The target is a HEPN domain-containing protein from Candidatus Glassbacteria, with the sequence: MKDMFLDLAKYRIQRAFENKADAELLLKNERLSESVNRIYLANFYGVKSLLATKMKDFNKHQKVLNIFQESFILTGEVPREYGQIVDRSYRSRDDSERHEQMQLTRQQAVTLVEESGKFLCFVREYLKQIILSNPRKGGEVPESLEECAELNRNGVQ

The starting design is a 63-residue minibinder: MEIRLTKKRKAVIYEEDGEIYLDIYELPKDPKKDEDETVVSLKLKEEPEFAVKFLKEILEEGR

The predicted pose of the binder on its target:
């Protein structure tokens, strides 16, 4: 059961990055509102990935966000900055029922996309640390991240 | 739609906002205390492989 939830967490963070890539394309084509809506979905998949590391998974948006606050932000497992990023994307999405006259600038959309990237990279790293501390068949450490960091040094290796 | 999978687990399939969900629940030991606990909630059209994995795991547990 735990291994299936870790696989689900990996799938969810992959889906998050796919949504972020979609948001970037929408932004490039000046579709600001659609881009921001996709950014919220990207962040939401990132949060669902975190919940899966605790064997939790729900589809109700408010419940997922509440558990994120309680289990990750208030506990200090995730820096408060990322809680603010997720909240900003949630509040910036096109919600015709509760939103005032949203005037979304291109710069606001650019900022939301960039913030999402920081959050999703944090989630990916968090998940890799969980995998390293929870051995699977083979018991191997995922080497690609550390290799990429070392290979980032030009000429020394 | 609701289906008992095992003594401890049930599946619920429902539609919401044009999406079909498979929710798997763990049933409480004392049903009068009323607390089905969500195990996982999957979108069947987007996540069919995980739906099969969870159902297979649960049915193979056999309990």
């Amino acid at each position: 059961m735990k291994d299936m939830f870790l696989d689900l967490a990996k799938y969810r963070i992959q889906r998050a990055f796919e949504n972020k890539a979609d948001a970037e394309l929408l932004l490039k084509n000046e579709r600001l509102s659609e881009s921001v809506n996709r950014i919220y979905l990207a962040n939401f998949y990132g949060v669902k990935s975190l919940l899966a590391t605790k064997m939790k998974d729900f589809n109700k948006h408010q419940k997922v966000l509440n558990i994120f606050q309680e289990s990750f932000i208030l506990t200090g497992e995730v820096p408060r900055e990322y809680g603010q990023i997720v909240d900003r994307s949630y509040r910036s999405r096109d919600d015709s029922e509760r939103h005032e006259q949203m005037q979304l600038t291109r710069q606001q959309a650019v900022t939301l996309v960039e913030e999402s990237g920081k959050f999703l990279c944090f989630v990916r790293e968090y998940l890799k640390q969980i995998i390293l501390s929870n051995p699977r068949k083979g018991g191997e450490v995922p080497e690609s991240l550390e290799e990429c960091a070392e290979l980032n040094r030009n000429g020394v290796q | 739609m609701e289906i008992r999978l095992t003594k401890k687990r049930k599946a619920v399939i429902y539609e919401e906002d044009g999406e079909i969900y498979l929710d798997i629940y763990e049933l409480p030991k004392d049903p009068k205390k009323d607390e089905d606990e969500t195990v996982v909630s999957l979108k069947l059209k987007e996540e069919p492989e995980f739906a099969v994995k969870f159902l297979k795991e649960i049915l193979e547990e056999g309990r």

All structures and effects on binding described here come from computation rather than measurement.

Trial 1 applies V40L/E47L/F54H to the starting design, and the modelled interface deteriorates. Originally, Val40 in the binder's fourth strand rests against target Asp57, loop residue Glu47 lies on target Tyr11 and forms a salt bridge with target Arg12, and Phe54 in the binder's helix covers target Met1, Met4 and Phe5. The variant cannot be placed reliably on the target. Losing a charge pair and making a hydrophobic contact more polar could both be costly, but the three effects cannot be separated here.

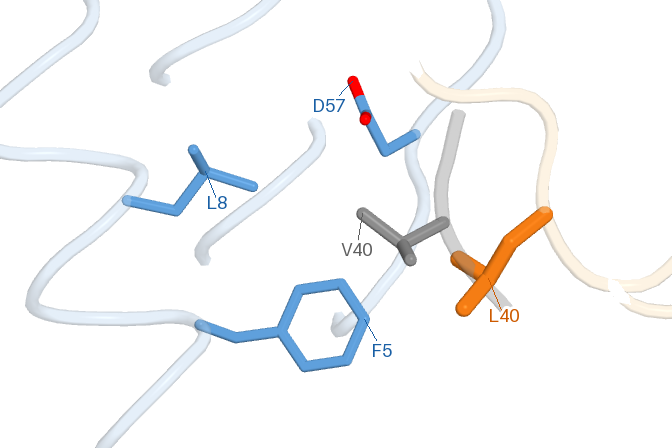
V40L is overlaid on the earlier pose, with the old side chain in gray, the new one in orange, and target Phe5, Leu8 and Asp57 in blue. Throughout, dashed lines are the polar contacts of just the one model drawn; some don't hold up in repeat predictions, and the text doesn't count them.

In trial 2, E61S makes the modelled interface deteriorate relative to the starting design. Glu61, in the binder's helix, only grazes target Met1, yet the serine variant has no dependable bound position. So slight a contact does not explain the result.

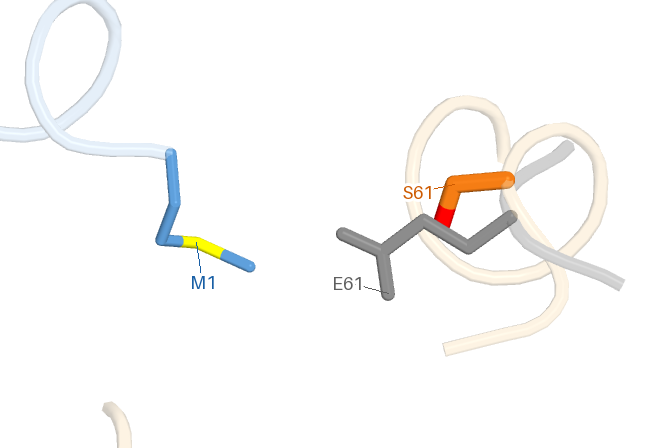
E61S is superimposed on the earlier pose beside target Met1.

Trial 3 tests Y21H, and the modelled interface deteriorates. Tyr21, in the binder's third strand, lies against target Asn59. With histidine the binding mode becomes uncertain, possibly because the smaller ring covers the asparagine less well. The starting design remains the current lead.

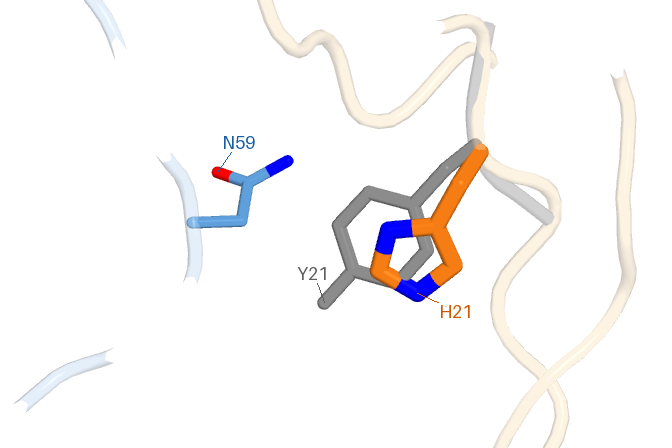
Y21H is overlaid on the earlier pose next to target Asn59.

With E57F in trial 4, the modelled interface improves. Glu57, in the binder's helix, hydrogen-bonds to the backbone of target Met1 and contacts target Met4. Phenylalanine gives up the hydrogen bond and packs against both methionines, whose flexible, nonpolar side chains probably suit an aromatic ring better than a carboxylate. Nearby, binder Lys53 gains a salt bridge with target Asp7, while binder Phe54 loses its contact with Met1. This variant becomes the current lead.

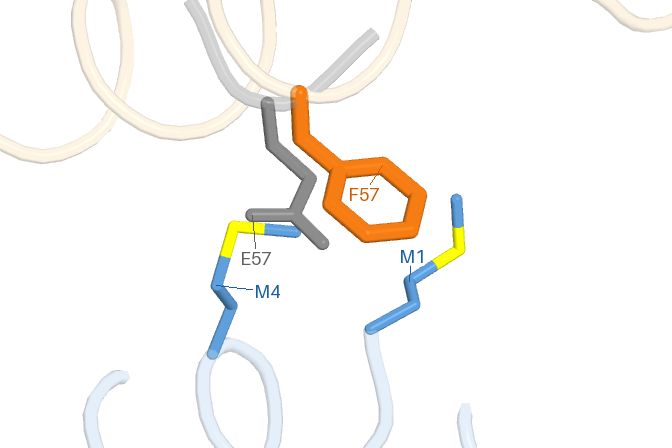
E57F is shown with target Met1 and Met4.

Trial 5 introduces V40Y, and the modelled interface deteriorates sharply. Binder Val40 sits against target Asp57, and the tyrosine variant has no reliable placement. Because neighbouring binder Ser41 makes a backbone hydrogen bond to the same aspartate, the strand may run too close to the target to accommodate a large ring.

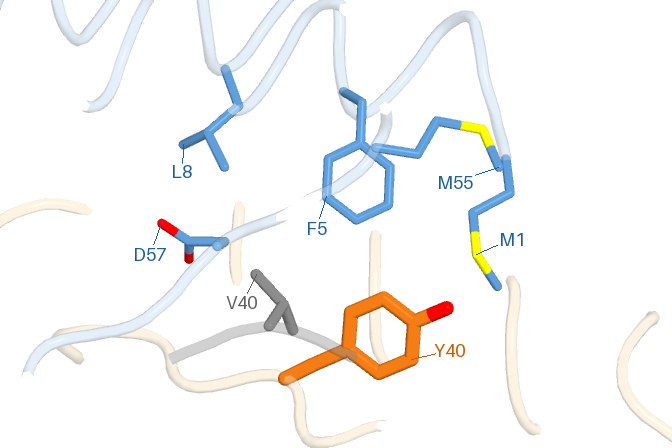
V40Y is overlaid on the earlier pose among target Met1, Phe5, Leu8, Met55 and Asp57.

In trial 6, R9K improves the modelled interface. Arg9, in the binder's second strand, only brushes target Met1, and lysine keeps the positive charge without any persistent target contact. Elsewhere, binder Val40 gains packing against target Phe5, and the salt bridge between binder Lys53 and target Asp7 is lost. The benefit may be indirect, as these contacts offer no clear explanation. R9K joins E57F in the current lead.

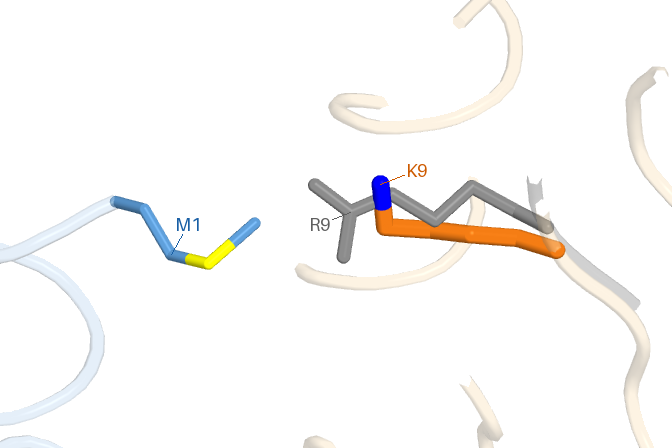
R9K is shown near target Met1.

Trial 7 makes the mutation F50N, and the modelled interface deteriorates severely. Phe50 projects from the binder's helix onto Asp7, Leu8 and Tyr11 of a target helix, whereas asparagine scarcely reaches Leu8 and Tyr11. Several other contacts shift, and binder Ser41 loses a backbone hydrogen bond to target Arg12. A small polar amide appears unable to replace a ring spanning this largely nonpolar patch.

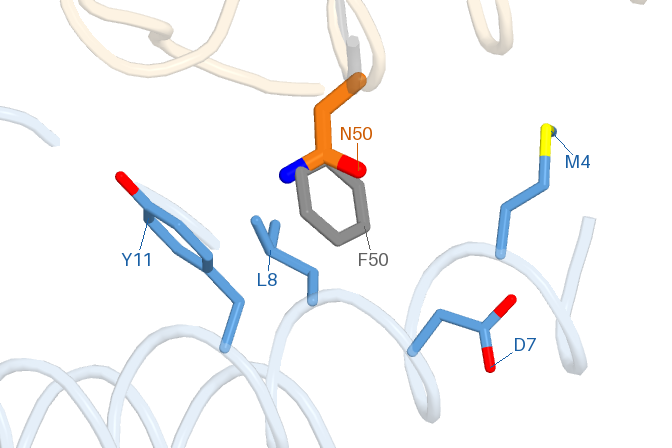
F50N is shown against target Met4, Asp7, Leu8 and Tyr11.

Trial 8 combines E26K/K53R/R63Q, and the modelled interface improves. Lys53, in the binder's helix, makes only glancing contact with target Met4 and Asp7, while arginine packs against both and forms a salt bridge with Asp7. Binder positions 26, in the third strand, and 63, at the chain's end, have no lasting target contact before or after. The longer reach and broad charged group of arginine are the most plausible source of the gain, although K53R is not tested alone. All three mutations pass into the current lead.

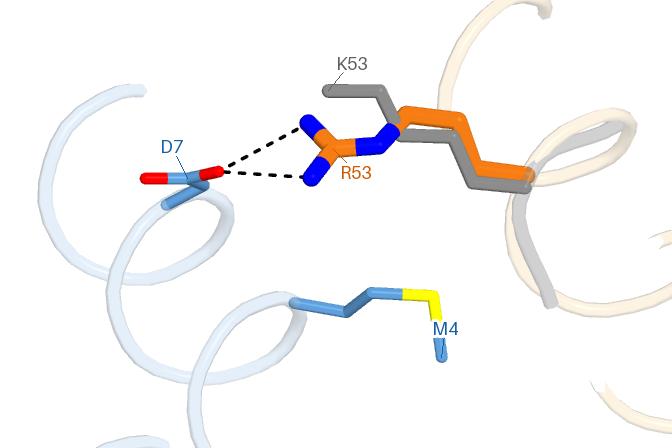
K53R is shown with target Met4 and Asp7.

Under K43S/E46A/R53D in trial 9, the modelled interface deteriorates. In a binder loop, Ala46 keeps the backbone hydrogen bond to target Tyr11 but loses the glutamate's salt bridge to target Arg15 and hydrogen bond to target Tyr45. Binder Asp53 gives up the salt bridge with target Asp7, puts a like charge in its vicinity and only skims target Met4. In the binder's fourth strand, Ser43 drops the lysine's marginal contacts with target Leu41 and Tyr45. The two lost charge pairs are likely contributors, in unknown proportion.

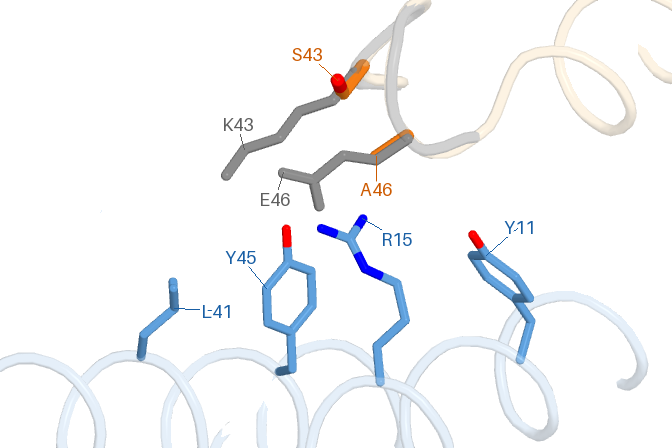
E46A and K43S are shown with target Tyr11, Arg15, Leu41 and Tyr45.

Trial 10 applies V39F/S41K/F57W, and the modelled interface deteriorates greatly. Locally, little seems lost. Binder Phe39 packs against target Met1 and Phe5, which valine only grazes; binder Lys41 retains the serine's backbone hydrogen bonds to target Arg12 and Asp57 and its packing against Phe58 and Asn59; and binder Trp57 still covers target Met1 and Met4. However, binder Tyr14, Glu16 and Thr38 lose their respective contacts with target Asn59, Lys60 and Phe58. The added bulk may shift the binder's strands away from this target loop, though no single mutation can be blamed.

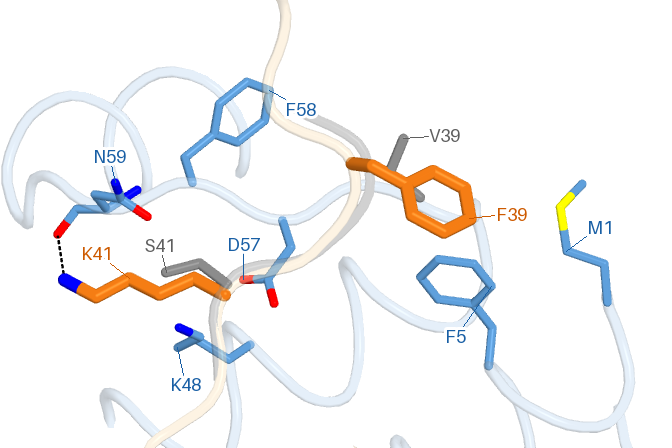
S41K and V39F are shown with target Met1, Phe5, Lys48, Asp57, Phe58 and Asn59.

In trial 11, E35K leaves the modelled interface essentially unchanged. Neither glutamate nor lysine at this binder loop position holds a contact with the target, which probably explains why the charge reversal is tolerated. The mutation is not carried forward.

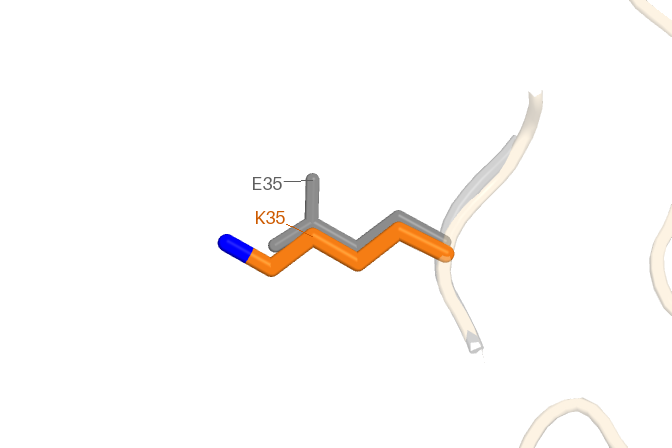
E35K is shown with no target residue close enough to draw.

Trial 12 tests F50L, and the modelled interface deteriorates steeply. Binder Leu50 still meets target Leu8 and Tyr11 but no longer packs against Asp7. Binder Tyr14 also loses its hydrogen bond to target Asn59, and binder Val40 and Ser41 lose their packing against target Phe5 and Phe58, respectively. Hydrophobic character alone seems insufficient at position 50.

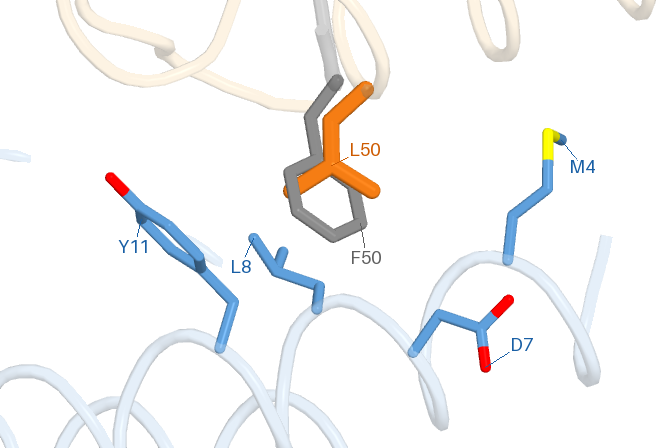
F50L is shown against target Met4, Asp7, Leu8 and Tyr11.

With F50V in trial 13, the modelled interface again deteriorates by a large margin. Of the three target residues under the phenylalanine ring, valine keeps only Tyr11, and binder Val40 loses its contact with target Phe5. The short, branched side chain probably leaves much of the patch uncovered, and valine is also generally less suited to a helix.

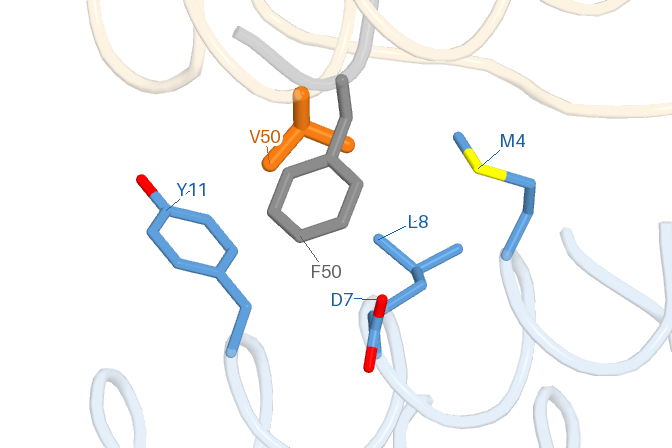
F50V is shown beside target Met4, Asp7, Leu8 and Tyr11.

Trial 14 introduces E47L on its own, and the modelled interface deteriorates sharply. Binder Glu47 rests on target Tyr11 and pairs with target Arg12, while the leucine variant yields no trustworthy bound arrangement. Leucine could in principle pack against a tyrosine but cannot form a salt bridge, so the negative charge appears important. This mutation may therefore also contribute to the result of trial 1.

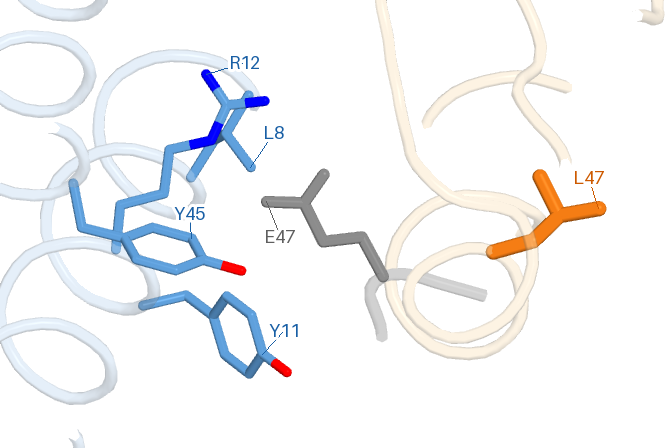
E47L is overlaid on the earlier pose with target Leu8, Tyr11, Arg12 and Tyr45.

In trial 15, V39L/F50L/F54E causes the modelled interface to deteriorate severely. In the current lead, binder Val39 touches the target only lightly, Phe50 spans target Asp7, Leu8 and Tyr11, and Phe54 covers target Met4 and Phe5. The variant's position on the target is unresolved. A carboxylate is likely a poor match for the nonpolar surface under Phe54, but F50L is already very damaging alone, so any added cost of the other mutations is unknown.

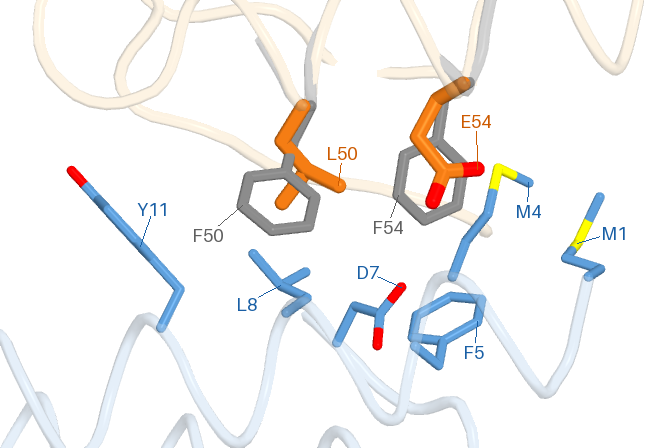
F54E and F50L are superimposed on the earlier pose with target Met1, Met4, Phe5, Asp7, Leu8 and Tyr11.

Trial 16 makes the mutation P28A, and the modelled interface stays about the same. Position 28 lies in a binder loop and has no sustained target contact with either side chain, suggesting that the interface does not depend on the rigidity of this proline. The current lead keeps Pro28.

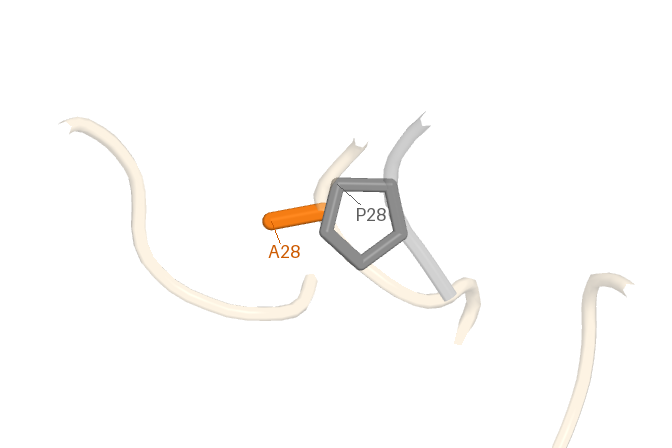
P28A is shown with no target residue near enough to appear.

Trial 17 restores a starting residue with F57E, and the modelled interface deteriorates. Binder Glu57 keeps contact with target Met4 but loses the ring's packing against Met1. Binder Phe54 picks up target Met1 and Leu8, evidently without making up the difference. The reversal agrees with trial 4 in favoring phenylalanine over glutamate beside the two methionines.

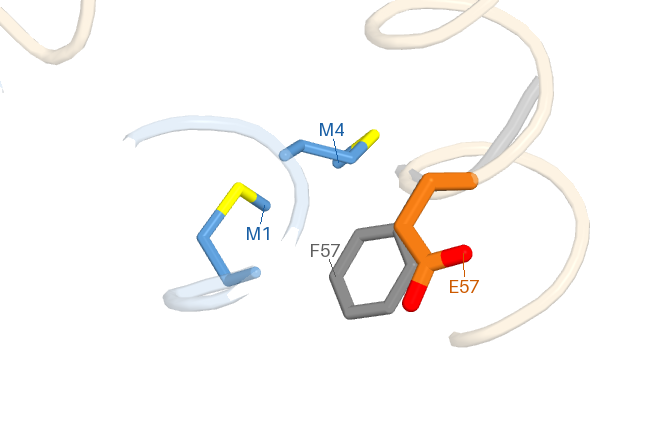
F57E is shown with target Met1 and Met4.

With F50M in trial 18, the modelled interface deteriorates greatly. Methionine reaches the same target residues as phenylalanine, Asp7, Leu8 and Tyr11, so the identity of its partners does not explain the loss. Packing changes around it: binder Val39 and Phe54 gain contacts with target Phe5 and Leu8, while binder Val40, Leu42 and Arg53 lose theirs with target Phe5, Leu8 and Met4, respectively. Taken with the asparagine, leucine and valine variants, this suggests that the site depends on the broad, rigid face of the ring.

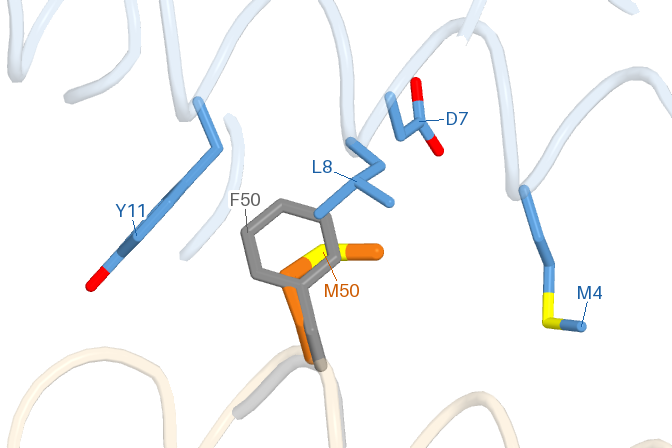
F50M is shown with the old binder laid onto the new pose, beside target Met4, Asp7, Leu8 and Tyr11.

Trial 19 combines K43F/R53F/F54Y, and the modelled interface deteriorates steeply. Beforehand, binder Lys43 brushes target Leu41 and Tyr45, binder Arg53 contacts target Met4 and pairs with Asp7, and binder Phe54 lies on target Met4 and Phe5. No reliable complex emerges for the variant. Phe53 cannot preserve the salt bridge, Tyr54 brings a hydroxyl to a nonpolar contact, and Phe43 adds bulk to the strand, any of which could contribute.

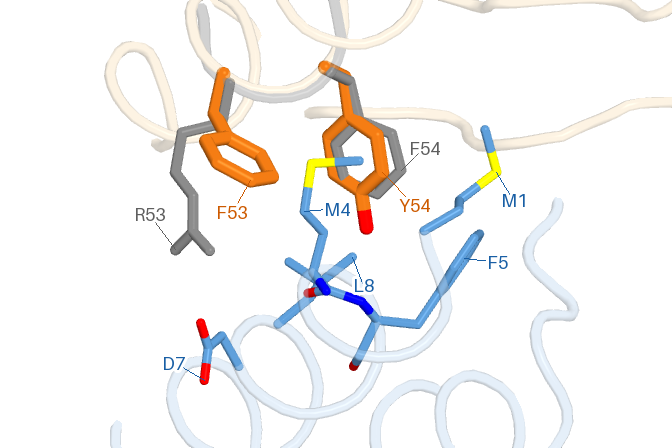
F54Y and R53F are overlaid on the earlier pose with target Met1, Met4, Phe5, Asp7 and Leu8.

The best design overall is the one from trial 8, which carries R9K/E26K/K53R/E57F/R63Q. Its modelled interface is greatly improved over the start and is predicted with confidence. Its sequence is: MEIRLTKKKKAVIYEEDGEIYLDIYKLPKDPKKDEDETVVSLKLKEEPEFAVRFLKFILEEGQ

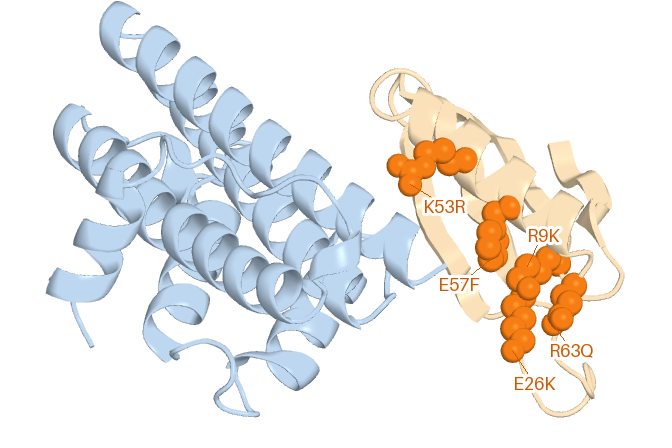
The whole final complex is shown with the target in pale blue, the binder in pale orange and the side chains that differ from the start as orange spheres.

Against this target, the predictions favor a binder helix that lays aromatic rings along the target's N-terminal segment. Binder Phe50, over target Asp7, Leu8 and Tyr11, is the best-supported requirement, since asparagine, leucine, valine and methionine all fall far short. Binder Phe57 suits target Met1 and Met4 better than glutamate does. Binder Phe54 covers target Met4 and Phe5 and seems worth keeping, although it is only ever changed alongside other residues.

Around these rings, the predictions favor complementary charges: binder Glu47 with target Arg12, binder Glu46 with target Arg15, and binder Arg53 with target Asp7. The first is supported by a single mutation, the others by combined ones. The binder's strands hold the target loop from Asp57 to Lys60, with a compact valine favored at position 40 and tyrosine preferred to histidine at 21. Binder Tyr14, Glu16, Thr38 and Ser41 complete the modelled contacts with that loop, and binder Leu42 adds packing against target Leu8.

The predictions disfavor replacing the ring at binder position 50, removing the charge pairs, and adding bulk to the fourth strand around position 40. Mutations at binder loop positions 28 and 35, away from the target, bring no clear predicted gain or loss.